Biochemist: The target is the GST N-terminal domain of YncG, an uncharacterized GST-like protein from Escherichia coli: MIKVYGVPGWGSTISELMLTLADIPYQFVDVSGFDHEGASRELLKTLNPLCQVPTLALENDEIMTETAAIALMVLDRRPDLA

The starting antibody Fv, numbered sequentially along each chain, is: VH: QVQLQQSRAELARPGASVKMSCKASGYTVTNKQYQWVKQRPGQALEWIGYIFPAYDEIKNNQKFKDKATLTADKSSSTAYMQLSSLTSDDSAVYYCARSGPHAEYWGQGTTLTVSS VL: DIVLTQSPAILSVTPGDSVSLSCRASQSVSQFLHWYQQRSHESPRLLITYANNRASGIPSRFSGNGSGTDFTLNINSVETEDFGMYFCQQNDEPPRTFGGGTKLEIK

The two are predicted to dock like this:
Amino acid sequence: MIKVYGVPGWGSTISELMLTLADIPYQFVDVSGFDHEGASRELLKTLNPLCQVPTLALENDEIMTETAAIALMVLDRRPDLA
Amino acid sequence: QVQLQQSRAELARPGASVKMSCKASGYTVTNKQYQWVKQRPGQALEWIGYIFPAYDEIKNNQKFKDKATLTADKSSSTAYMQLSSLTSDDSAVYYCARSGPHAEYWGQGTTLTVSS
Amino acid sequence: DIVLTQSPAILSVTPGDSVSLSCRASQSVSQFLHWYQQRSHESPRLLITYANNRASGIPSRFSGNGSGTDFTLNINSVETEDFGMYFCQQNDEPPRTFGGGTKLEIK
């Protein structure tokens, strides 16, 4: 299952909408506070060195951070939505 | 599949030092922490610390500051923990673990017995 | 250090029962609370991350909820392979700490 690391109601909303509209299941991980030292930033450091949100972890452990790349991944799984 | 292989059981005398290893094998694409955990028989787990080799970062539980020294070798994907000034309280199973986005990988544990 | 208090210490159940295990933190850990299973003579196994995120390969009968200080692990319809120790763990504030555990045993 895809994991979406983001801030509720903020930077992950477009990614969550795309996954929901495409009927692709995901789990959300709240990393509020990621821009300061702390547990959220420590977590993001395990995923990517730029500590960006949103960050997606795909089922095969591939990491995506760019909205355009995420959209292309969604369309690749659901080409009928184009 | 990531696998963690820990070094074999150790028997040591009080006052000695031991160095344990934790070798990761298998595919991995992420910047991983190696954490170390102590478990005495019949007791809960105690966190010793982590090493985050990609960032040259080490955090120790203050309780283990003068007991455990964490190092890593990036080229061999191996983490090390040295325990110094051994006492009977150091007799335990020591686990290493490494996080992934969807799973956590644990070594089989290294049993340390400290006896006179 | 953040203290995690697990209750009950021992749960005796029959396979097929549904159970809830409690973990209470001495201060808020937000959602940085994780659940582990440890069977006799085995390494810990991660079940739930970030309060409610099931780890890969964990059966859907396991679920977690809570945030802040009060957390619950739920096991719907316990199976024989589920007997063992269950620990919560927080990594919100160093040092990372574990609860004392709940033993799930056959009645």
């Amino acid at each position: 299952m895809i994991k979406v690391y983001g801030v509720p109601g903020w930077g992950s909303t477009i990614s969550e909408l795309m996954l929901t509209l495409a009927d692709i299941p995901y789990q959300f991980v709240d990393v509020s506070g990621f821009d300061h030292e702390g547990a959220s930033r420590e977590l993001l450091k395990t995923l990517n060195p730029l500590c960006q949100v949103p960050t997606l972890a795909l089922e095969n452990d591939e990491i995506m951070t760019e909205t355009a790349a995420i959209a292309l991944m969604v369309l690749d799984r659901r080409p009928d939505l184009a | 599949q990531v696998q963690l292989q820990q070094s074999r059981a150790e028997l040591a005398r009080p006052g000695a030092s031991v160095k344990m290893s934790c070798k990761a094998s298998g595919y991995t694409v992420t910047n991983k922490q190696y954490q170390w955990v102590k478990q005495r028989p019949g007791q809960a787990l105690e966190w010793i610390g982590y090493i985050f080799p990609a960032y040259d970062e080490i955090k120790n539980n203050q309780k283990f500051k003068d007991k455990a020294t964490l190092t890593a070798d990036k080229s061999s994907s191996t983490a090390y923990m040295q325990l110094s000034s051994l006492t009977s309280d150091d007799s335990a199973v020591y686990y290493c673990a490494r996080s992934g986005p969807h799973a956590e990988y644990w070594g089989q544990g290294t049993t340390l017995t400290v006896s006179s | 250090d953040i203290v995690l208090t697990q209750s009950p210490a021992i749960l005796s159940v029959t396979p097929g029962d549904s159970v809830s295990l409690s973990c209470r933190a001495s201060q808020s850990v937000s959602q940085f609370l994780h659940w582990y299973q440890q069977r006799s003579h085995e390494s810990p196994r991660l079940l739930i991350t970030y309060a409610n995120n099931r780890a890969s390969g964990i059966p859907s009968r396991f679920s977690g909820n809570g945030s802040g200080t009060d957390f619950t692990l739920n096991i719907n319809s316990v199976e024989t392979e589920d007997f063992g120790m269950y620990f919560c763990q927080q990594n919100d504030e160093p040092p990372r700490t574990f609860g004392g555990g709940t033993k799930l045993e056959i009645k």

Structural biologist: Every structure and outcome here reflects a computer model's view of the interface, with nothing measured in a lab.

Biochemist: The first mutant has H:Q33P, L:S30R and L:Q31N, with H: and L: marking the heavy and light chains and target residues unprefixed. In CDR-H1, H:Gln33 grazes Glu42 and Thr46. In CDR-L1, L:Ser30 has no steady contact, while L:Gln31 packs against Asp30 and hydrogen-bonds to its backbone. Is affinity expected to increase?

Structural biologist: No, a large decrease is expected, with no reliable binding mode. Proline may distort its loop, or asparagine may fall short of Asp30.

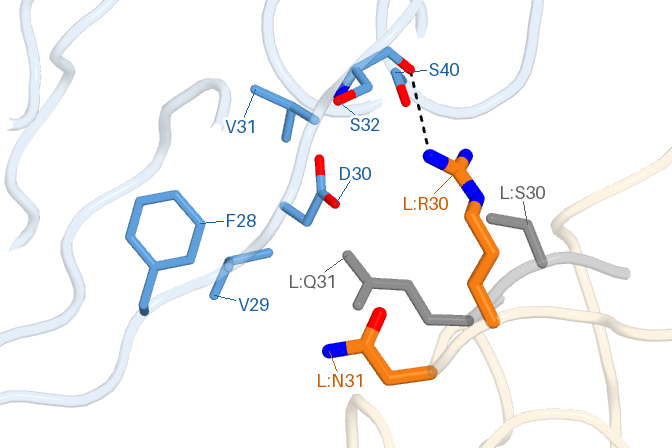
L:S30R and L:Q31N near Asp30 and Ser32, with old side chains gray, new ones orange and target residues blue. Here and below, any dashes link polar atoms that lie close in one sampled model; the text follows the consensus of the predictions, so the two can differ.

Biochemist: Next come H:H102I and L:Q31V. H:His102, in CDR-H3, lies against Lys3, Ala57, Leu58, Glu59 and Asp61 and hydrogen-bonds to the Leu58 backbone; L:Gln31 holds Asp30. Suppose I claim this binds better than the parent, our best design so far. Do you agree?

Structural biologist: I disagree; it is predicted to bind far worse, and its placement is uncertain. Neither new side chain can hydrogen-bond, which probably matters on these polar patches.

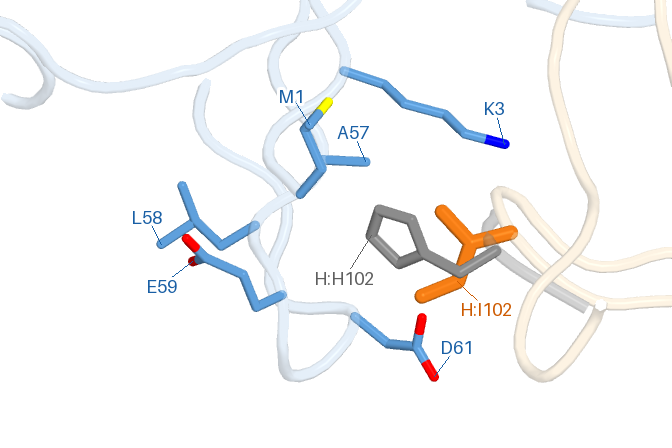
H:H102I beside Lys3, Leu58, Glu59 and Asp61.

Biochemist: Take H:P101M with H:H102D. Next to that histidine, H:Pro101 rests on Leu47, Ala57 and Asp61, its backbone hydrogen-bonded to Lys3. Which binds more tightly, mutant or parent?

Structural biologist: The parent, by a wide predicted margin; the mutant has no convincing fit. Losing proline may loosen the loop, and aspartate would face the acidic Glu59 and Asp61.

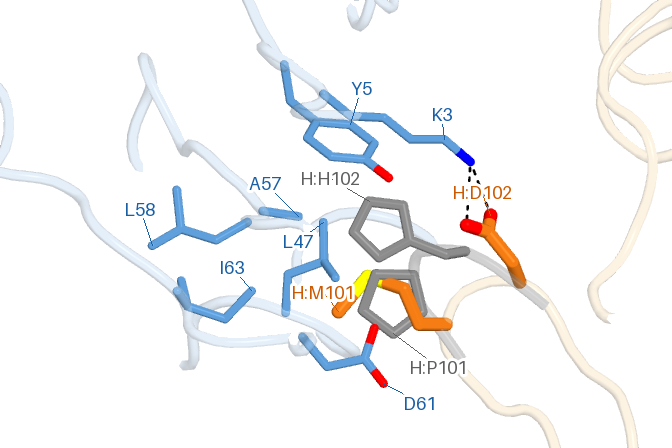
H:P101M and H:H102D with Lys3, Leu47, Ala57 and Asp61.

Biochemist: Now H:V29S, H:F52W, H:S99G and L:N53Q. H:Val29 and H:Ser99 have no steady contacts. H:Phe52, in CDR-H2, leans on the helical residues Lys45 and Thr46, and L:Asn53, in CDR-L2, on Gln27. Could these weaken binding?

Structural biologist: Unlikely; predicted binding stays similar, so the parent remains. Tryptophan also reaches Glu42, L:Gln53 keeps Gln27, and the two small residues brush Thr46. H:Pro101 gains Glu42 but loses Leu47 and its Lys3 bond, and H:Tyr50 stops packing on Glu42. Gains and losses may cancel.

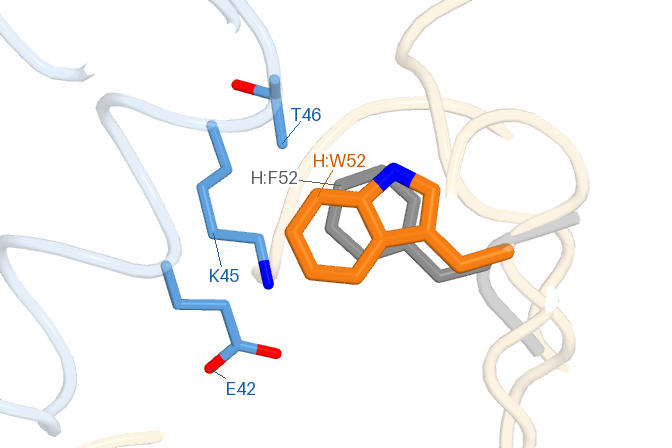
H:F52W with Glu42, Lys45 and Thr46.

Biochemist: L:Phe32, in CDR-L1, covers Ala39 and Ser40 on the helix, and L:Asn53 meets Gln27 on a strand. How do you evaluate L:F32Y with L:N53W?

Structural biologist: Predicted affinity decreases, and no dependable complex emerges. The added hydroxyl or the bulky indole might crowd the interface, but I can't tell which.

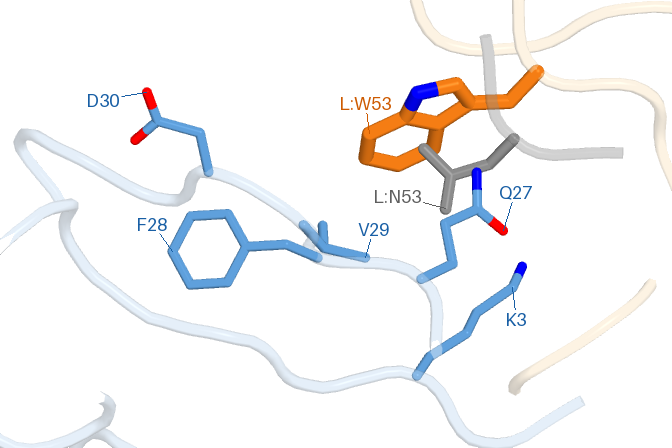
L:N53W near Lys3, Gln27 and Val29.

Biochemist: Consider H:T30L, H:Y50K, H:P101R and L:R54T. H:Thr30 skims Thr46, L:Arg54 skims Gln27, H:Tyr50 in CDR-H2 packs against Glu42, and H:Pro101 sits on Leu47, Ala57 and Asp61. Should we expect higher affinity?

Structural biologist: No, expect much lower, with the orientation unresolved. Lysine and arginine might seem suited to Glu42 and Asp61, but they replace rings whose shape may matter more than charge.

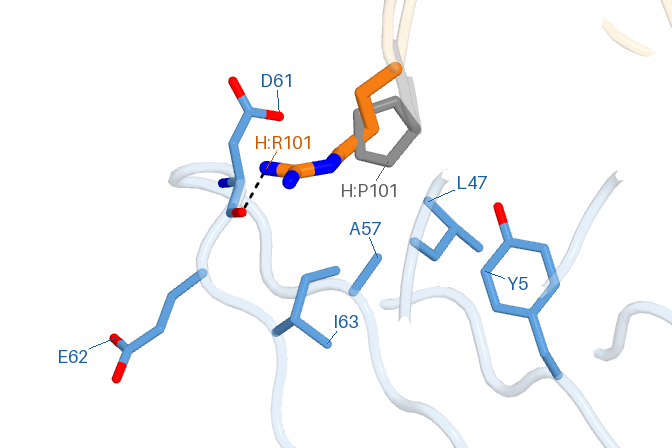
H:P101R near Leu47, Ala57, Asp61 and Ile63.

Biochemist: Here are H:T30S, H:Y55N, L:F32M and L:D92I. H:Tyr55, in CDR-H2, lies along Lys45 and hydrogen-bonds to its backbone. L:Phe32 covers Ala39 and Ser40, while H:Thr30 just reaches Thr46 and L:Asp92, in CDR-L3, just reaches Ala39. My claim is a better binder. Agreed?

Structural biologist: No, it is modelled as far worse and cannot be placed with confidence. Removing two aromatic rings from the helix is a plausible cause.

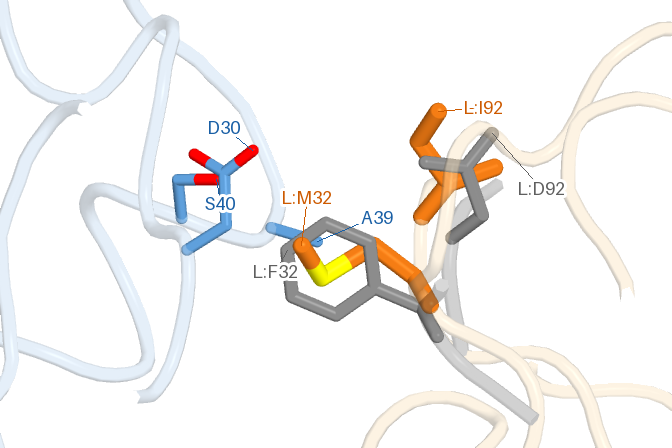
L:F32M and L:D92I with Asp30, Ala39 and Ser40.

Biochemist: What about H:T30L, H:Y50H, H:P101R and L:R54N? The old residues again touch Thr46, Glu42, the Leu47 patch and Gln27, respectively. Is mutant or parent tighter?

Structural biologist: The parent is predicted to be much tighter; the mutant finds no clear position. H:T30L and H:P101R recur from the earlier set, and I suspect the lost proline, though nothing isolates it.

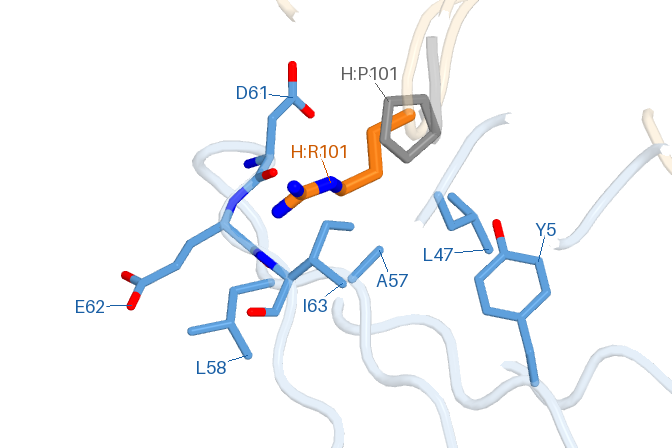
H:P101R, overlaid on the parent's pose, near Leu47, Ala57 and Asp61.

Biochemist: Now L:S30R with L:D92Y. L:Ser30 has no steady partner, and L:Asp92 only grazes Ala39. Could this weaken the interaction?

Structural biologist: Unlikely; it is expected to strengthen it, and this becomes the parent. L:Arg30 forms a salt bridge with Asp30 and hydrogen-bonds to the Ser32 backbone, while L:Tyr92 still only grazes Ala39. H:Asn31 also gains a backbone bond with Thr46, and L:Asn53 reaches Lys3. A long, positive side chain spanning the gap is the likeliest explanation, which suggests that its companions caused the first mutant's drop.

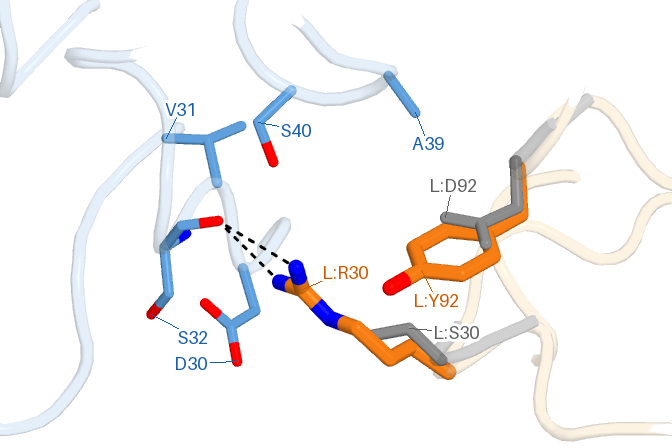
L:S30R and L:D92Y with Asp30, Ser32 and Ala39.

Biochemist: Next are H:F52M, H:A54Y and L:N53M. H:Phe52 leans on Lys45 and Thr46, H:Ala54 in the same loop has no steady contact, and L:Asn53 touches Lys3 and Gln27. What is the effect on affinity?

Structural biologist: Computed affinity increases, so all three carry forward. H:Tyr54 packs against Pro49, L:Met53 adds Val29, and H:Lys59 gains a salt bridge with Glu42. H:Met52 only brushes the helix, H:Asn31 loses its bonds to the Lys45 and Thr46 backbone, and L:Phe32 leaves Ser40. The new nonpolar packing and ion pair probably outweigh those losses.

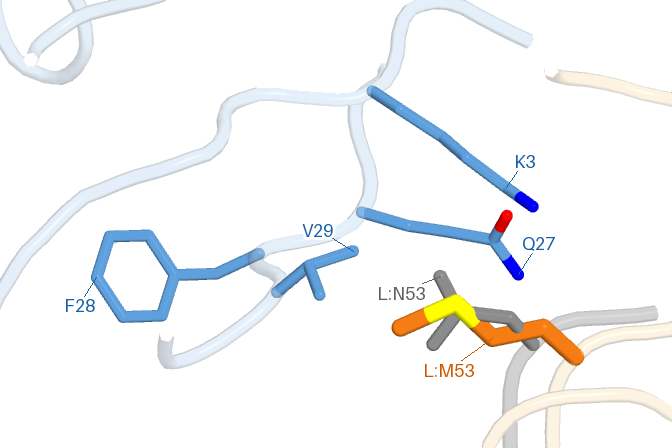
L:N53M with Lys3, Gln27 and Val29.

Biochemist: Take H:N31D, H:Y54I and H:K59L. H:Asn31, in CDR-H1, rests on Thr46, H:Tyr54 on Pro49, and H:Lys59, in CDR-H2, pairs with Glu42. Is an increase in affinity expected?

Structural biologist: No, a decrease is expected. None of the replacements keeps a steady contact, and H:Tyr50 loses a hydrogen bond to Glu42. Leucine cannot pair with a carboxylate, and isoleucine presumably lacks tyrosine's reach.

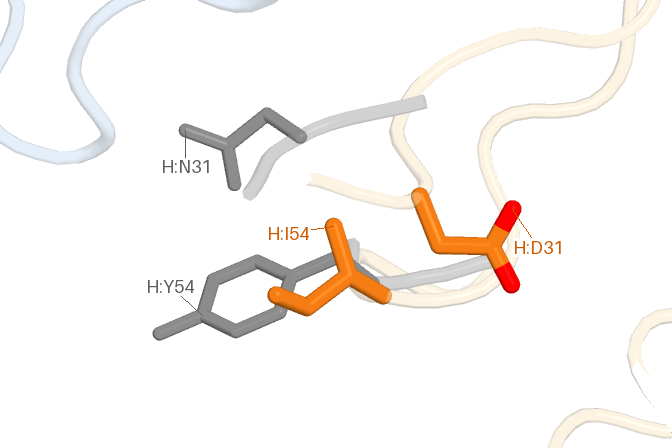
H:N31D and H:Y54I, with the parent overlaid on the mutant's pose and no target residue close enough to draw.

Biochemist: Now L:R30S, L:M53N and L:P94Y. L:Arg30 holds Asp30 and Ser32, L:Met53 spans Lys3, Gln27 and Val29, and L:Pro94, in CDR-L3, has no steady partner. I claim this improves binding. Do you agree?

Structural biologist: I disagree; the prediction is far worse. L:Tyr94 hydrogen-bonds to Glu42 and CDR-H1 gains bonds to the helix backbone, but L:Ser30 loses contact and L:Asn53 keeps only Gln27. The H:Lys59 salt bridge, the H:Pro101 bond to Lys3 and H:Tyr55's packing on Pro49 also go. The new bonds apparently cannot make up for so much.

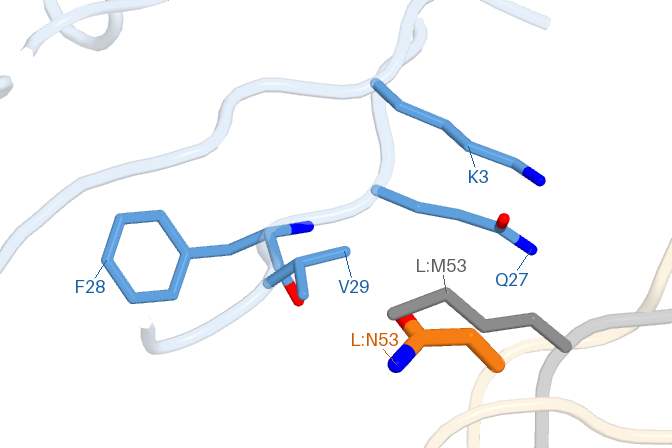
L:M53N with Lys3, Gln27 and Val29.

Biochemist: Consider H:V29S, H:N31L, H:G100T and L:P94S. H:Asn31 rests on Thr46; H:Val29, L:Pro94 and H:Gly100 in CDR-H3 have no steady contacts. Which binds more tightly, this or the parent?

Structural biologist: The mutant, in the prediction, and it becomes the parent. H:Leu31 bridges Thr46 and Pro49, and H:Thr100 packs against Asp61 and hydrogen-bonds to it. H:His102 gains a backbone bond to Asp61 while giving up packing on Leu58. Neither serine engages the target, so the leucine's nonpolar surface and the threonine's hydroxyl are the likelier contributors.

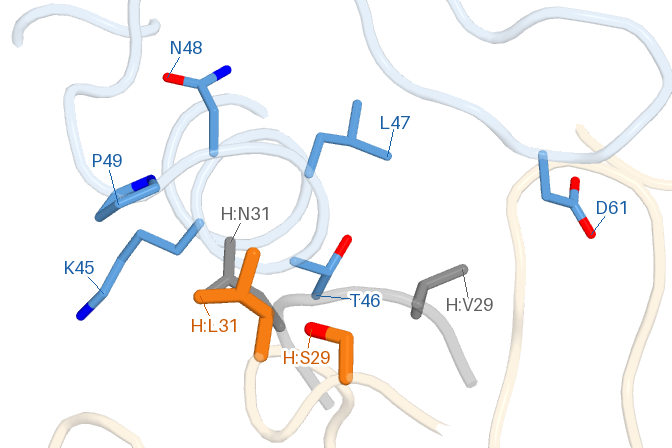
H:N31L and H:V29S with Lys45, Thr46 and Pro49.

Biochemist: Next, H:Y50L and H:P101K. H:Tyr50 packs against and hydrogen-bonds to Glu42; H:Pro101 still holds Lys3, Leu47, Ala57 and Asp61. Could these weaken the interaction?

Structural biologist: Yes, a large weakening is predicted. Leucine, lacking the hydroxyl, hardly meets Glu42. H:Lys101 touches Leu47, Asp61 and Ile63 but misses Ala57 and Lys3. L:Phe32 regains Ser40, yet H:Thr100 and H:His102 lose their bonds to Asp61, and the histidine leaves Glu59. That suggests proline positions its neighbors.

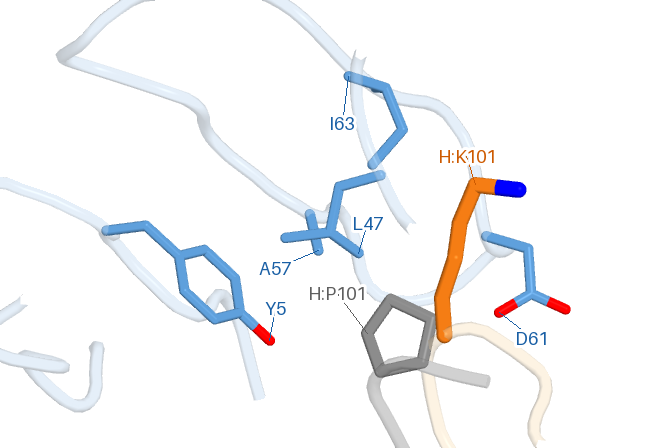
H:P101K with Leu47, Ala57, Asp61 and Ile63.

Biochemist: H:Glu57, in CDR-H2, forms a salt bridge with Lys45. H:His102 contacts Lys3, Leu58, Glu59 and Asp61, and L:Tyr50, in CDR-L2, lies on Leu43. Evaluate H:E57Y, H:H102L and L:Y50F.

Structural biologist: Modelled affinity falls sharply, with no trustworthy arrangement. An ion pair is removed and, as with isoleucine earlier, a nonpolar residue replaces the histidine. Either could be responsible, and the lost hydroxyl can't be judged separately.

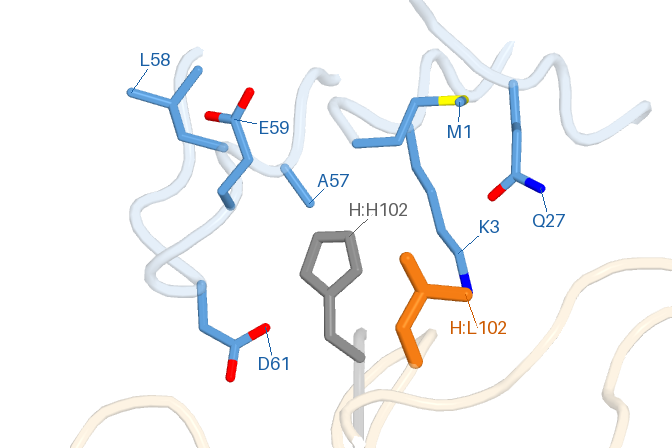
H:H102L, overlaid on the parent's pose, with Lys3, Leu58, Glu59 and Asp61.

Biochemist: Now H:Y55D and H:E57L. H:Tyr55 packs against Lys45 and Pro49 and bonds to the Lys45 backbone, while H:Glu57 pairs with that lysine's charge. Is affinity expected to rise?

Structural biologist: No, it is expected to fall. Neither replacement holds a contact, H:Tyr54 slips off Pro49, and H:Pro101 loses Leu47. The short aspartate seems unable to take over from either the ring or the glutamate.

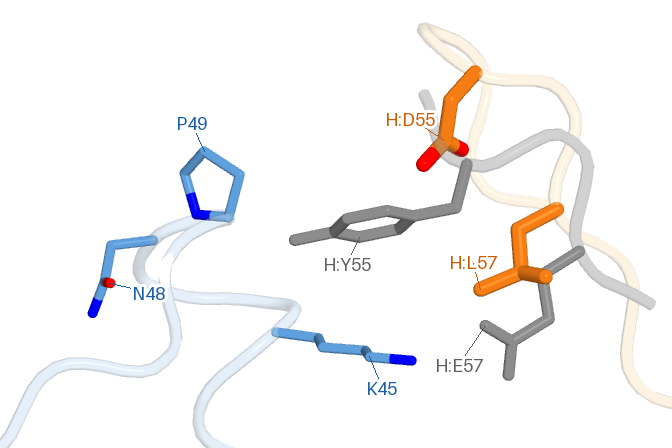
H:Y55D and H:E57L near Lys45, Asn48 and Pro49.

Biochemist: Take H:H102D with L:F32S. The histidine sits among Lys3, Leu58, Glu59 and Asp61, and the phenylalanine on Ala39. The claim is a better binder. Agree or disagree?

Structural biologist: Disagree; predicted binding is far worse. H:Asp102 lies close to Asp61, where like charges probably repel, and L:Ser32 makes no steady contact. H:Leu31 picks up Leu47, but H:Pro101 loses its Lys3 bond and L:Arg30 its bonds to the Asp30 and Ser32 backbone.

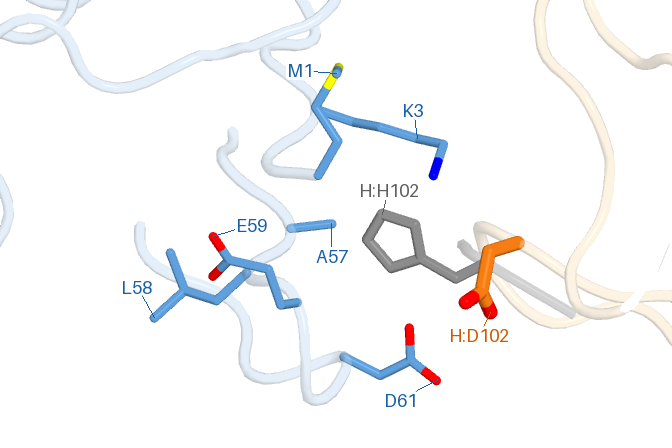
H:H102D with Lys3, Glu59 and Asp61.

Biochemist: Consider H:M52L, H:E57R and H:T100I. H:Met52 packs against Lys45, H:Glu57 pairs with it, and H:Thr100 hydrogen-bonds to Asp61. Is mutant or parent the tighter binder?

Structural biologist: The parent, by a large computed margin; the mutant has no well-defined binding mode. Arginine would likely repel Lys45, and isoleucine lacks the hydroxyl that serves Asp61.

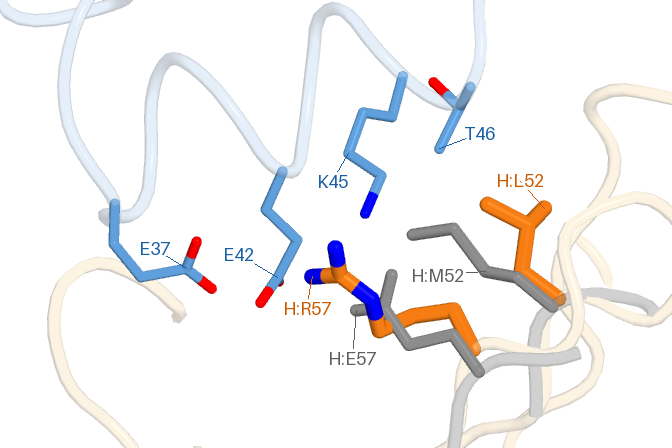
H:M52L and H:E57R, overlaid on the parent's pose, near Glu42, Lys45 and Thr46.

Biochemist: Which design comes out best overall?

Structural biologist: The current parent, carrying H:V29S, H:N31L, H:F52M, H:A54Y, H:G100T, L:S30R, L:N53M, L:D92Y and L:P94S. It is predicted to bind far better than the start, with a confidently modelled interface. Its sequence is: VH: QVQLQQSRAELARPGASVKMSCKASGYTSTLKQYQWVKQRPGQALEWIGYIMPYYDEIKNNQKFKDKATLTADKSSSTAYMQLSSLTSDDSAVYYCARSTPHAEYWGQGTTLTVSS VL: DIVLTQSPAILSVTPGDSVSLSCRASQSVRQFLHWYQQRSHESPRLLITYANMRASGIPSRFSGNGSGTDFTLNINSVETEDFGMYFCQQNYESPRTFGGGTKLEIK

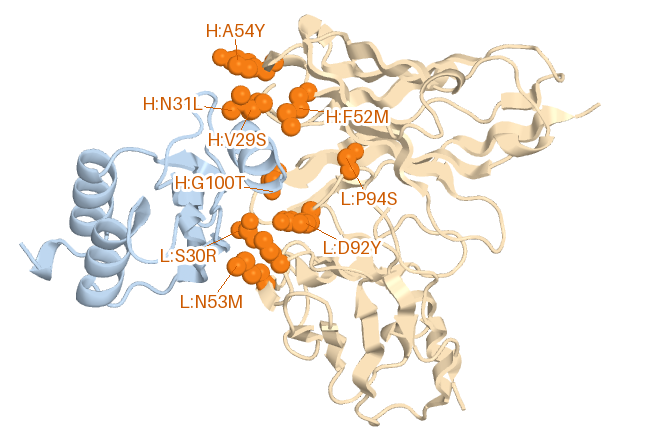
The whole final complex, with the target pale blue, the binder pale orange and side chains that differ from the start as orange spheres.

Biochemist: So what does this target want from a binder?

Structural biologist: Changes came in groups, so preferences at single positions are inferences. Along the helix, the predictions favor complementary charges: H:Lys59 and L:Arg96 for Glu42, and H:Glu57 for Lys45. Around them they favor aromatic rings, with H:Tyr50 on Glu42, H:Tyr55 on Lys45, H:Tyr54 on Pro49, L:Phe32 on Ala39 and L:Tyr50 on Leu43. H:Leu31 adds nonpolar cover over Thr46 and Pro49, while H:Met52, on Lys45, occupies a position that seems more tolerant.

By the strands, they favor a hydroxyl at H:Thr100 for Asp61, the rigid H:Pro101, and the polar ring of H:His102 among Lys3, Leu58, Glu59 and Asp61. The light chain does best with a long positive L:Arg30 and a hydrogen-bonding L:Gln31 at Asp30, and a flexible, nonpolar L:Met53 reaching Val29.

They argue against replacing H:Pro101 or H:His102, shrinking the tyrosines and L:Phe32, swapping charged or hydrogen-bonding partners for hydrocarbon, and setting like charges against Asp61 or Lys45.